# Nanobody substitutions against a leucine-rich repeat protein

The target was a leucine-rich repeat-containing domain protein from Rhabditida.

Target sequence: MPFSCLPFFACNRQVDMLDRRQCNLQSIPHDIDRNARTLEEMYLDCNHIKDLDKPLFRCRKLKILSLSENEVIRLPSDIAHLTCLEELNLKGNGKYHD

Starting nanobody, numbered sequentially along the chain: EVQLVESGGGLVQPGGSLRLSCAASGGTINSILTGWFRQAPGKEREFVAAIINGGRGTAYADSVKGRFTISADNSKNTAYLQMNSLKPEDTAVYYCAKLDSLGNFDWGQGTLVTVSS

All structures and effects on binding described here came from computational prediction, not from measurement.

## CDR1

The first design made the substitution S31T in the nanobody's CDR1, where serine had no consistent contact with the target. The prediction was no gain and no loss, so the starting sequence remained the baseline. Threonine found no lasting partner either, which probably left its extra methyl group with nothing to do.

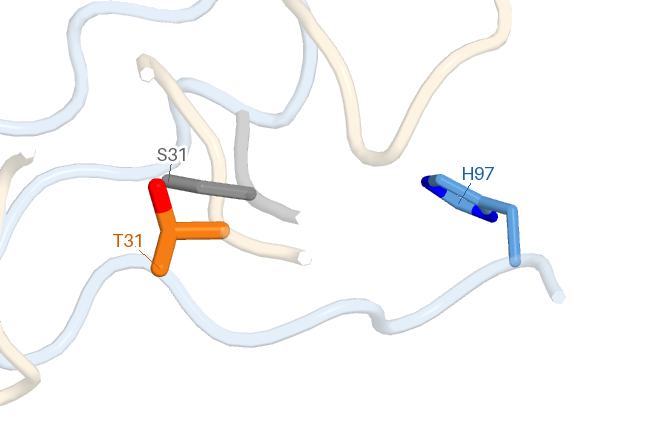
S31T near target H97, with the old side chain in gray, the new one in orange and the target in blue. Here and below, any dashes link polar atoms that lie close in one sampled model; only those that persist from model to model count as bonds in the text.

Next door, I32P replaced an isoleucine that rested against target L75 and H97. Of the two, the baseline was the better predicted binder. The variant could not be placed reliably on the target. Proline restricts the backbone and lacks an amide hydrogen, so it may have distorted the loop.

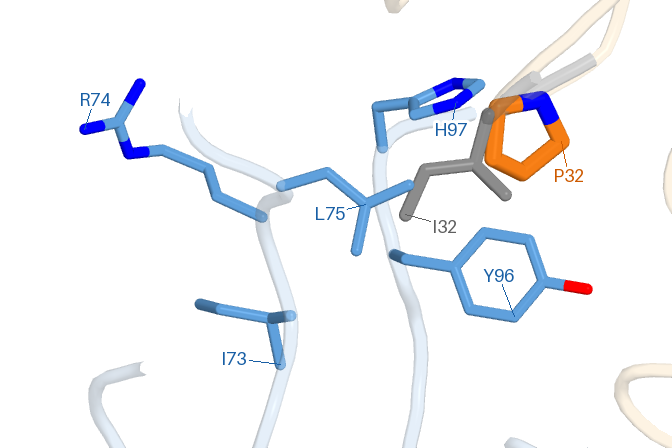
I32P overlaid on the baseline pose, among target I73, R74, L75, Y96 and H97.

## The three CDR loops

G54Y in CDR2 came together with S101Q and L102S in CDR3. Nanobody G54 and S101 had no regular partners, while L102 only grazed target N89 and K91. Following these substitutions, the complex was predicted to be more stable, and this design became the baseline. Y54 still had no settled contact, Q101 brushed target K91, S102 brushed target N89, and nanobody R56 now lay against target D98. These modest changes did not reveal which substitution mattered.

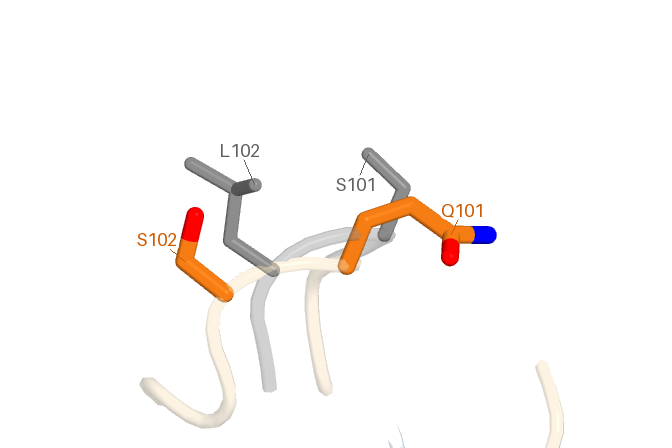
L102S and S101Q, with the earlier nanobody overlaid on the new pose and no target residue close enough to draw.

Y54D then exchanged that unengaged tyrosine for an acid. The variant was predicted to bind about equally well and was not kept. Aspartate also stayed free of the target, and the contact between nanobody R56 and target D98 disappeared. Neither the ring nor that contact seemed essential.

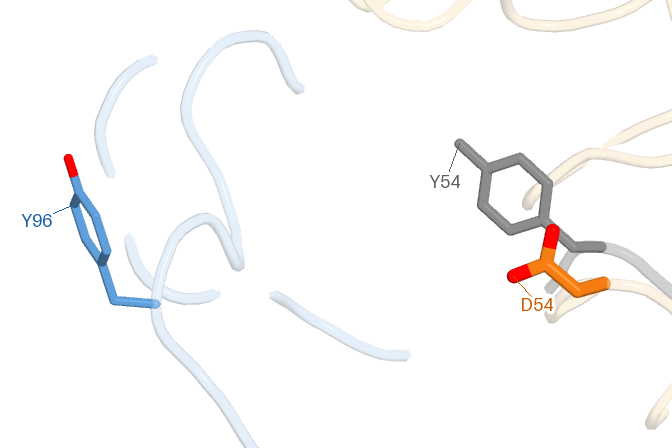
Y54D beside target Y96.

Another design combined I32F, L99E and G103N. In the baseline, I32 touched target L75 and L90, while in CDR3, L99 lay against target L88 and G103 shared a backbone hydrogen bond with it. The baseline was by far the better predicted binder, and the variant had no dependable pose. A charge beside a leucine, a bulky ring or the loss of glycine could each have been responsible.

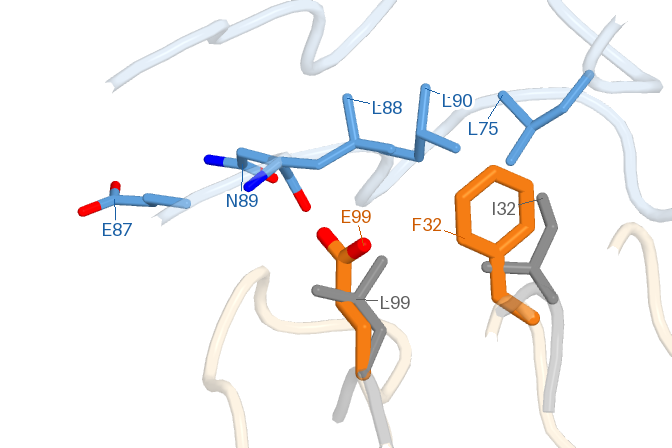
I32F and L99E overlaid on the baseline pose, with target L75 and E87 through L90.

L33W in CDR1 was tried with I52Y and T58I in CDR2. Nanobody L33 and I52 both leaned on target L75, and T58 just reached target S77. The modelled complex became much less stable, with no clear binding position, and the design was discarded. Large aromatic rings may have crowded target L75, although no substitution was tested alone.

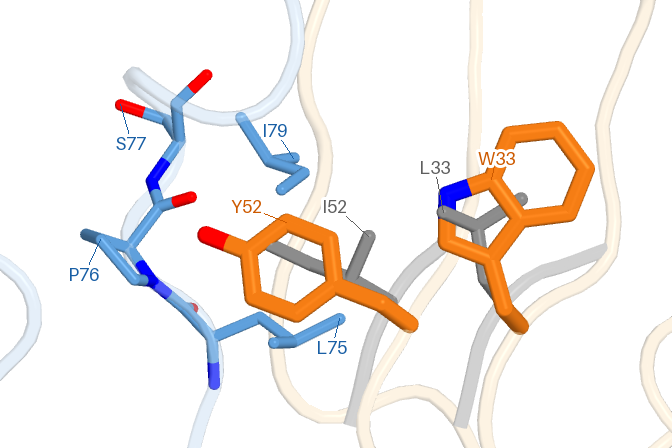
I52Y and L33W overlaid on the baseline pose, with target L75, P76, S77 and I79.

## CDR3 and the target's strand

N104P replaced an asparagine that skimmed target E87, part of a short strand running to N89. This variant was a keeper, predicted to bind better, and became the baseline. Proline packed against target E87. Nanobody Q101 gained a backbone hydrogen bond to target L90, S102 settled against target N89 and I32 reached target Y96, while R56 left target D98. Proline may have held CDR3 in a shape suited to the strand.

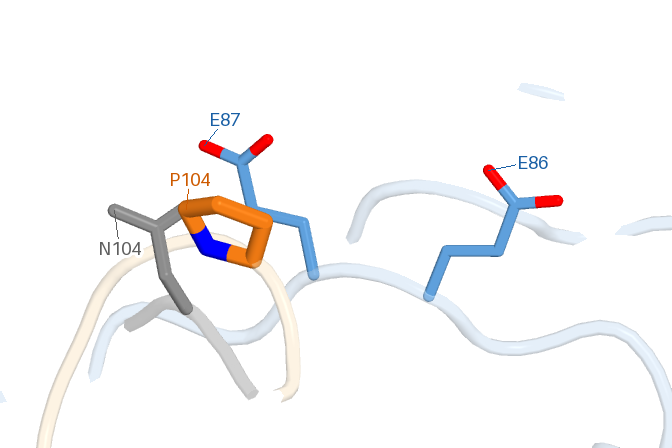
N104P with target E86 and E87.

S102F put a ring in place of the serine lying against target N89 and K91. Between baseline and variant, the prediction favored the baseline. Phenylalanine touched the same residues, so the contacts alone did not explain the loss. A large hydrophobic group may simply be a poor match for these polar neighbors.

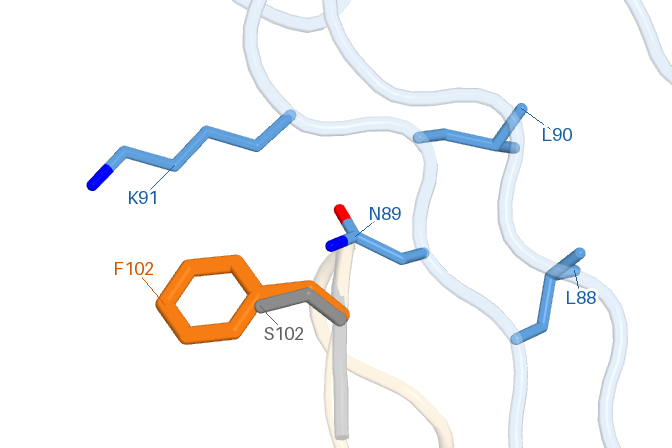
S102F with target L88, N89, L90 and K91.

L99V shortened the side chain resting on target L88. Afterward, the complex was predicted to be far more stable, and the variant took over as the baseline. Valine kept that contact, nanobody F105 gained target E87 and framework W107 gained target E86, although S102 lost target K91. The smaller hydrophobic residue plausibly let the end of CDR3 sit closer to the target.

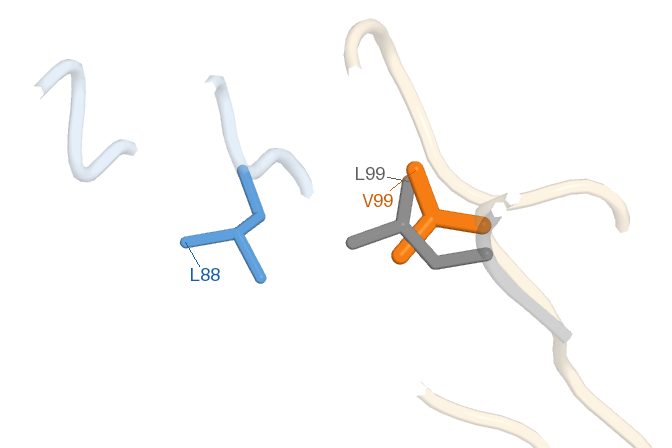
L99V with target L88.

## Around the target's helix

A59R introduced a long, charged side chain in CDR2, where alanine sat against S77 in the target's short helix. The variant was predicted to bind far worse and was dropped. Arginine hydrogen-bonded to target S77, and nanobody S102 regained target K91. However, framework F47 lost its backbone hydrogen bond to target T83, I52 left target L75, W107 left target E86, and R56 approached the like charge of target R74. Making room for arginine probably shifted the nanobody, costing more than the new bond supplied.

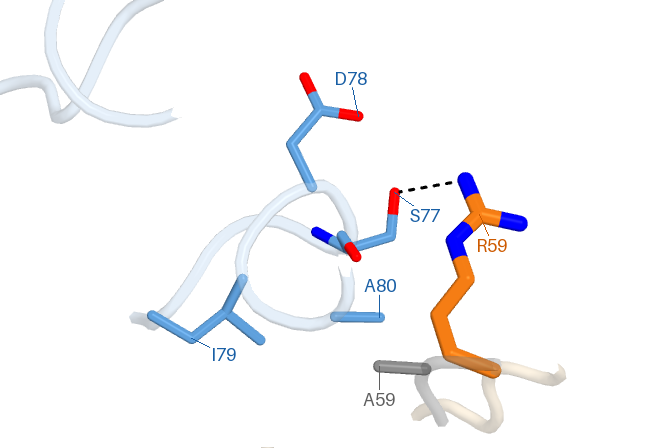
A59R with target S77, D78, I79 and A80.

A59D was combined with V99I and G103S, altering the alanine against target S77, the valine against target L88 and the glycine bonded to that leucine's backbone. The baseline was much the stronger predicted binder. Aspartate hydrogen-bonded to target S77 and isoleucine still touched target L88, but serine lost the backbone bond. Nanobody F47 and I52 let go of target T83 and L75, respectively, while L33 and F37 met target A80 and F37 also met target T83. The shift partly resembled that with A59R, but could not be assigned to one substitution.

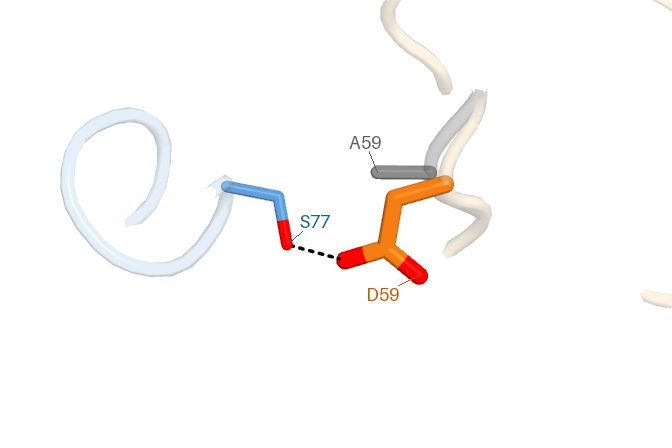
A59D beside target S77, with the earlier nanobody overlaid on the new pose.

## Loop contacts near target L75 and L88

I32A trimmed the CDR1 side chain that touched target L75 and Y96. Following this substitution, predicted stability was about the same, and the baseline stood. Alanine made only glancing contact with target L75. Isoleucine's bulk therefore seemed dispensable, which suggested that proline's earlier cost came from its backbone effects.

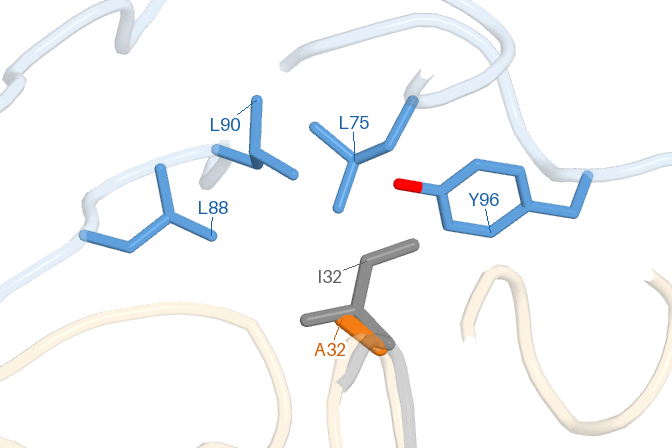
I32A with target L75, L88, L90 and Y96.

G103E changed only the glycine whose backbone bonded to target L88. This variant was dropped, with far weaker predicted binding. Glutamate kept only a faint contact with that leucine and the bond vanished, while nanobody S102 and P104 lost target N89 and E87. Adding a side chain probably disturbed the loop's fit, perhaps aggravated here by the negative charge of target E87.

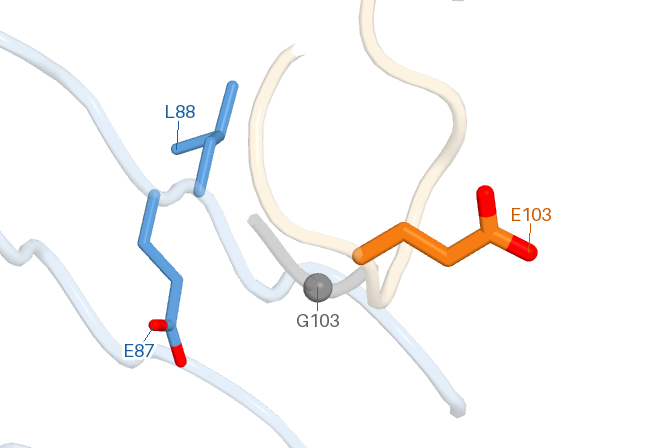
G103E with target E87 and L88.

Y54L replaced the CDR2 tyrosine, which by now grazed target H97. Neither design was the better predicted binder, so tyrosine stayed. Leucine grazed target Y96 instead. As with aspartate, the result suggested a tolerant position at the rim of the interface.

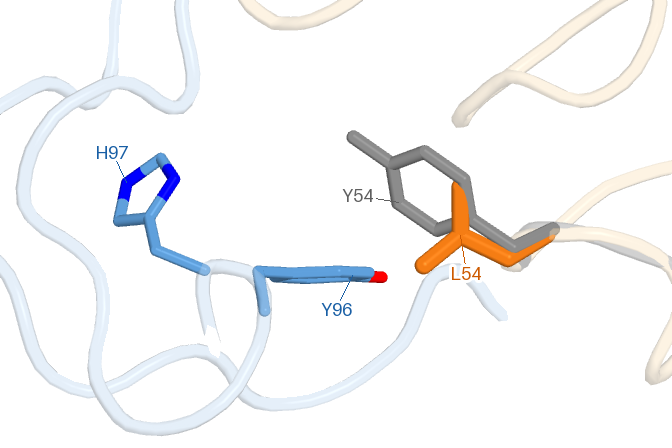
Y54L with target Y96 and H97.

N53I, T58S and G103A were made together. Nanobody N53 lay against target R74 and L75 and hydrogen-bonded to the backbone of L75, T58 skimmed target S77, and G103 bonded to target L88. The resulting complex was predicted to be far less stable, with no reliable pose, and was set aside. Isoleucine cannot form asparagine's side-chain hydrogen bond, but losing the glycine might have been enough alone.

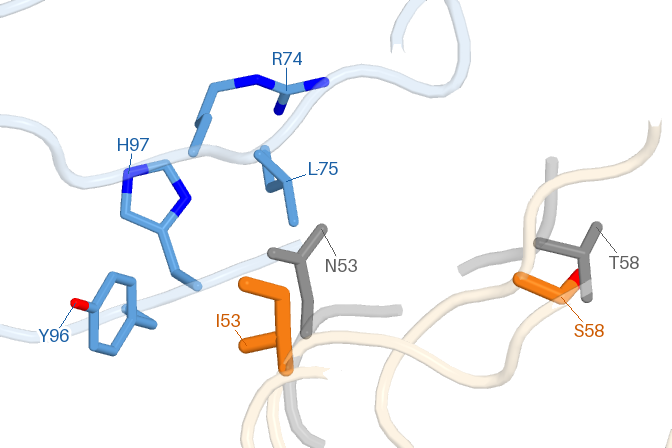
N53I and T58S with target R74, L75, Y96 and H97.

## CDR3 beside target N89

G103F placed an aromatic ring on the glycine paired with target L88. The variant was predicted to bind far worse and was rejected. Yet phenylalanine kept the backbone bond and packed against target E87, L88 and N89, and nanobody Q101 gained a backbone bond to target K91. The contacts did not explain the loss. Since every design replacing this glycine fared badly, the loop may need a backbone shape that glycine adopts most easily.

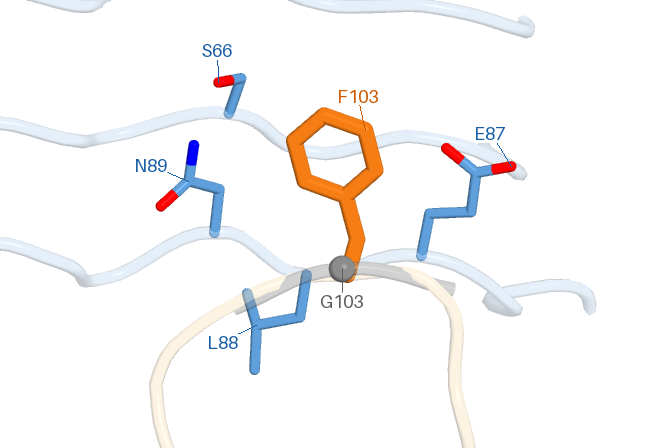
G103F with target S66, E87, L88 and N89.

S102R gave a positive charge to the position resting on target N89. Of the pair, the baseline was expected to bind better. Arginine kept that contact and reached target K91, to which nanobody Q101 gained a backbone bond. Repulsion between arginine and lysine may have contributed, as may sheer size.

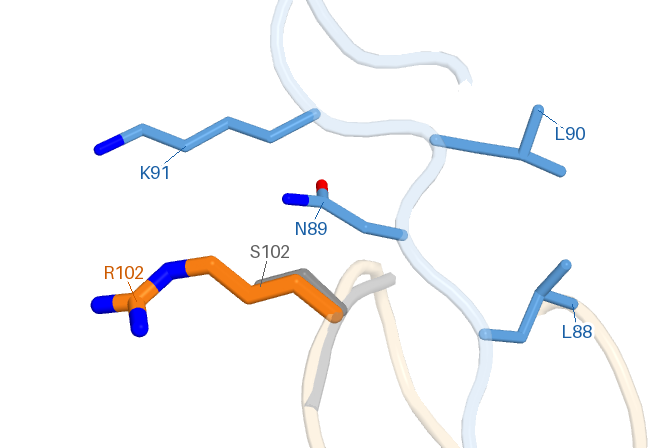
S102R with target L88, N89, L90 and K91.

S102D put a negative charge on the same serine beside target N89. The modelled complex was less stable, and serine was retained. Aspartate touched target N89 and K91, and nanobody Q101 again bonded to the backbone of target K91. With both charges and phenylalanine disfavored, repulsion could not be the whole explanation, and a small, neutral residue seemed to fit best.

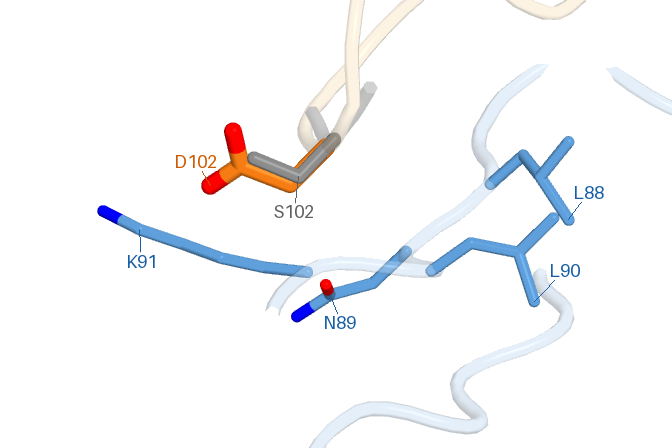
S102D with target L88, N89, L90 and K91.

## The interface as a whole

The best design carried G54Y, L99V, S101Q, L102S and N104P. It had a confidently modelled interface and was predicted to bind far better than the starting nanobody.

Final sequence: EVQLVESGGGLVQPGGSLRLSCAASGGTINSILTGWFRQAPGKEREFVAAIINYGRGTAYADSVKGRFTISADNSKNTAYLQMNSLKPEDTAVYYCAKVDQSGPFDWGQGTLVTVSS

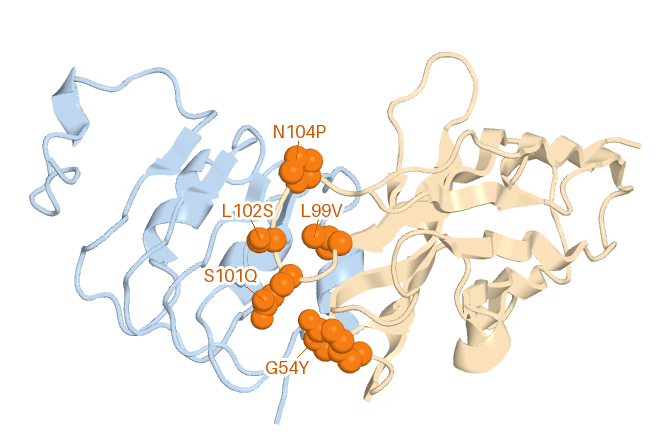
The final complex, with the target in pale blue, the nanobody in pale orange and side chains differing from the start as orange spheres.

The predictions favored a CDR3 fitted closely along target E86 to L90, with backbone hydrogen bonds from nanobody Q101, G103 and F105, and further packing from W107. They favored compact, hydrophobic valine at 99, small, neutral serine at 102, glycine at 103 and proline at 104.

Elsewhere, nanobody I52 and N53 held target L75, F47 met target A80 and T83, and A59 fitted against target S77. The modelled contacts suggested keeping hydrophobic residues at 47 and 52 and a hydrogen-bonding side chain at 53, though none was varied alone. Position 59 appeared to suit a small residue, while 31 and 54 tolerated the changes tried and 32 accepted alanine.

The predictions argued against proline at nanobody position 32, arginine at 59, bulk or charge at 102, and replacing glycine at 103, even when the new side chain added contacts.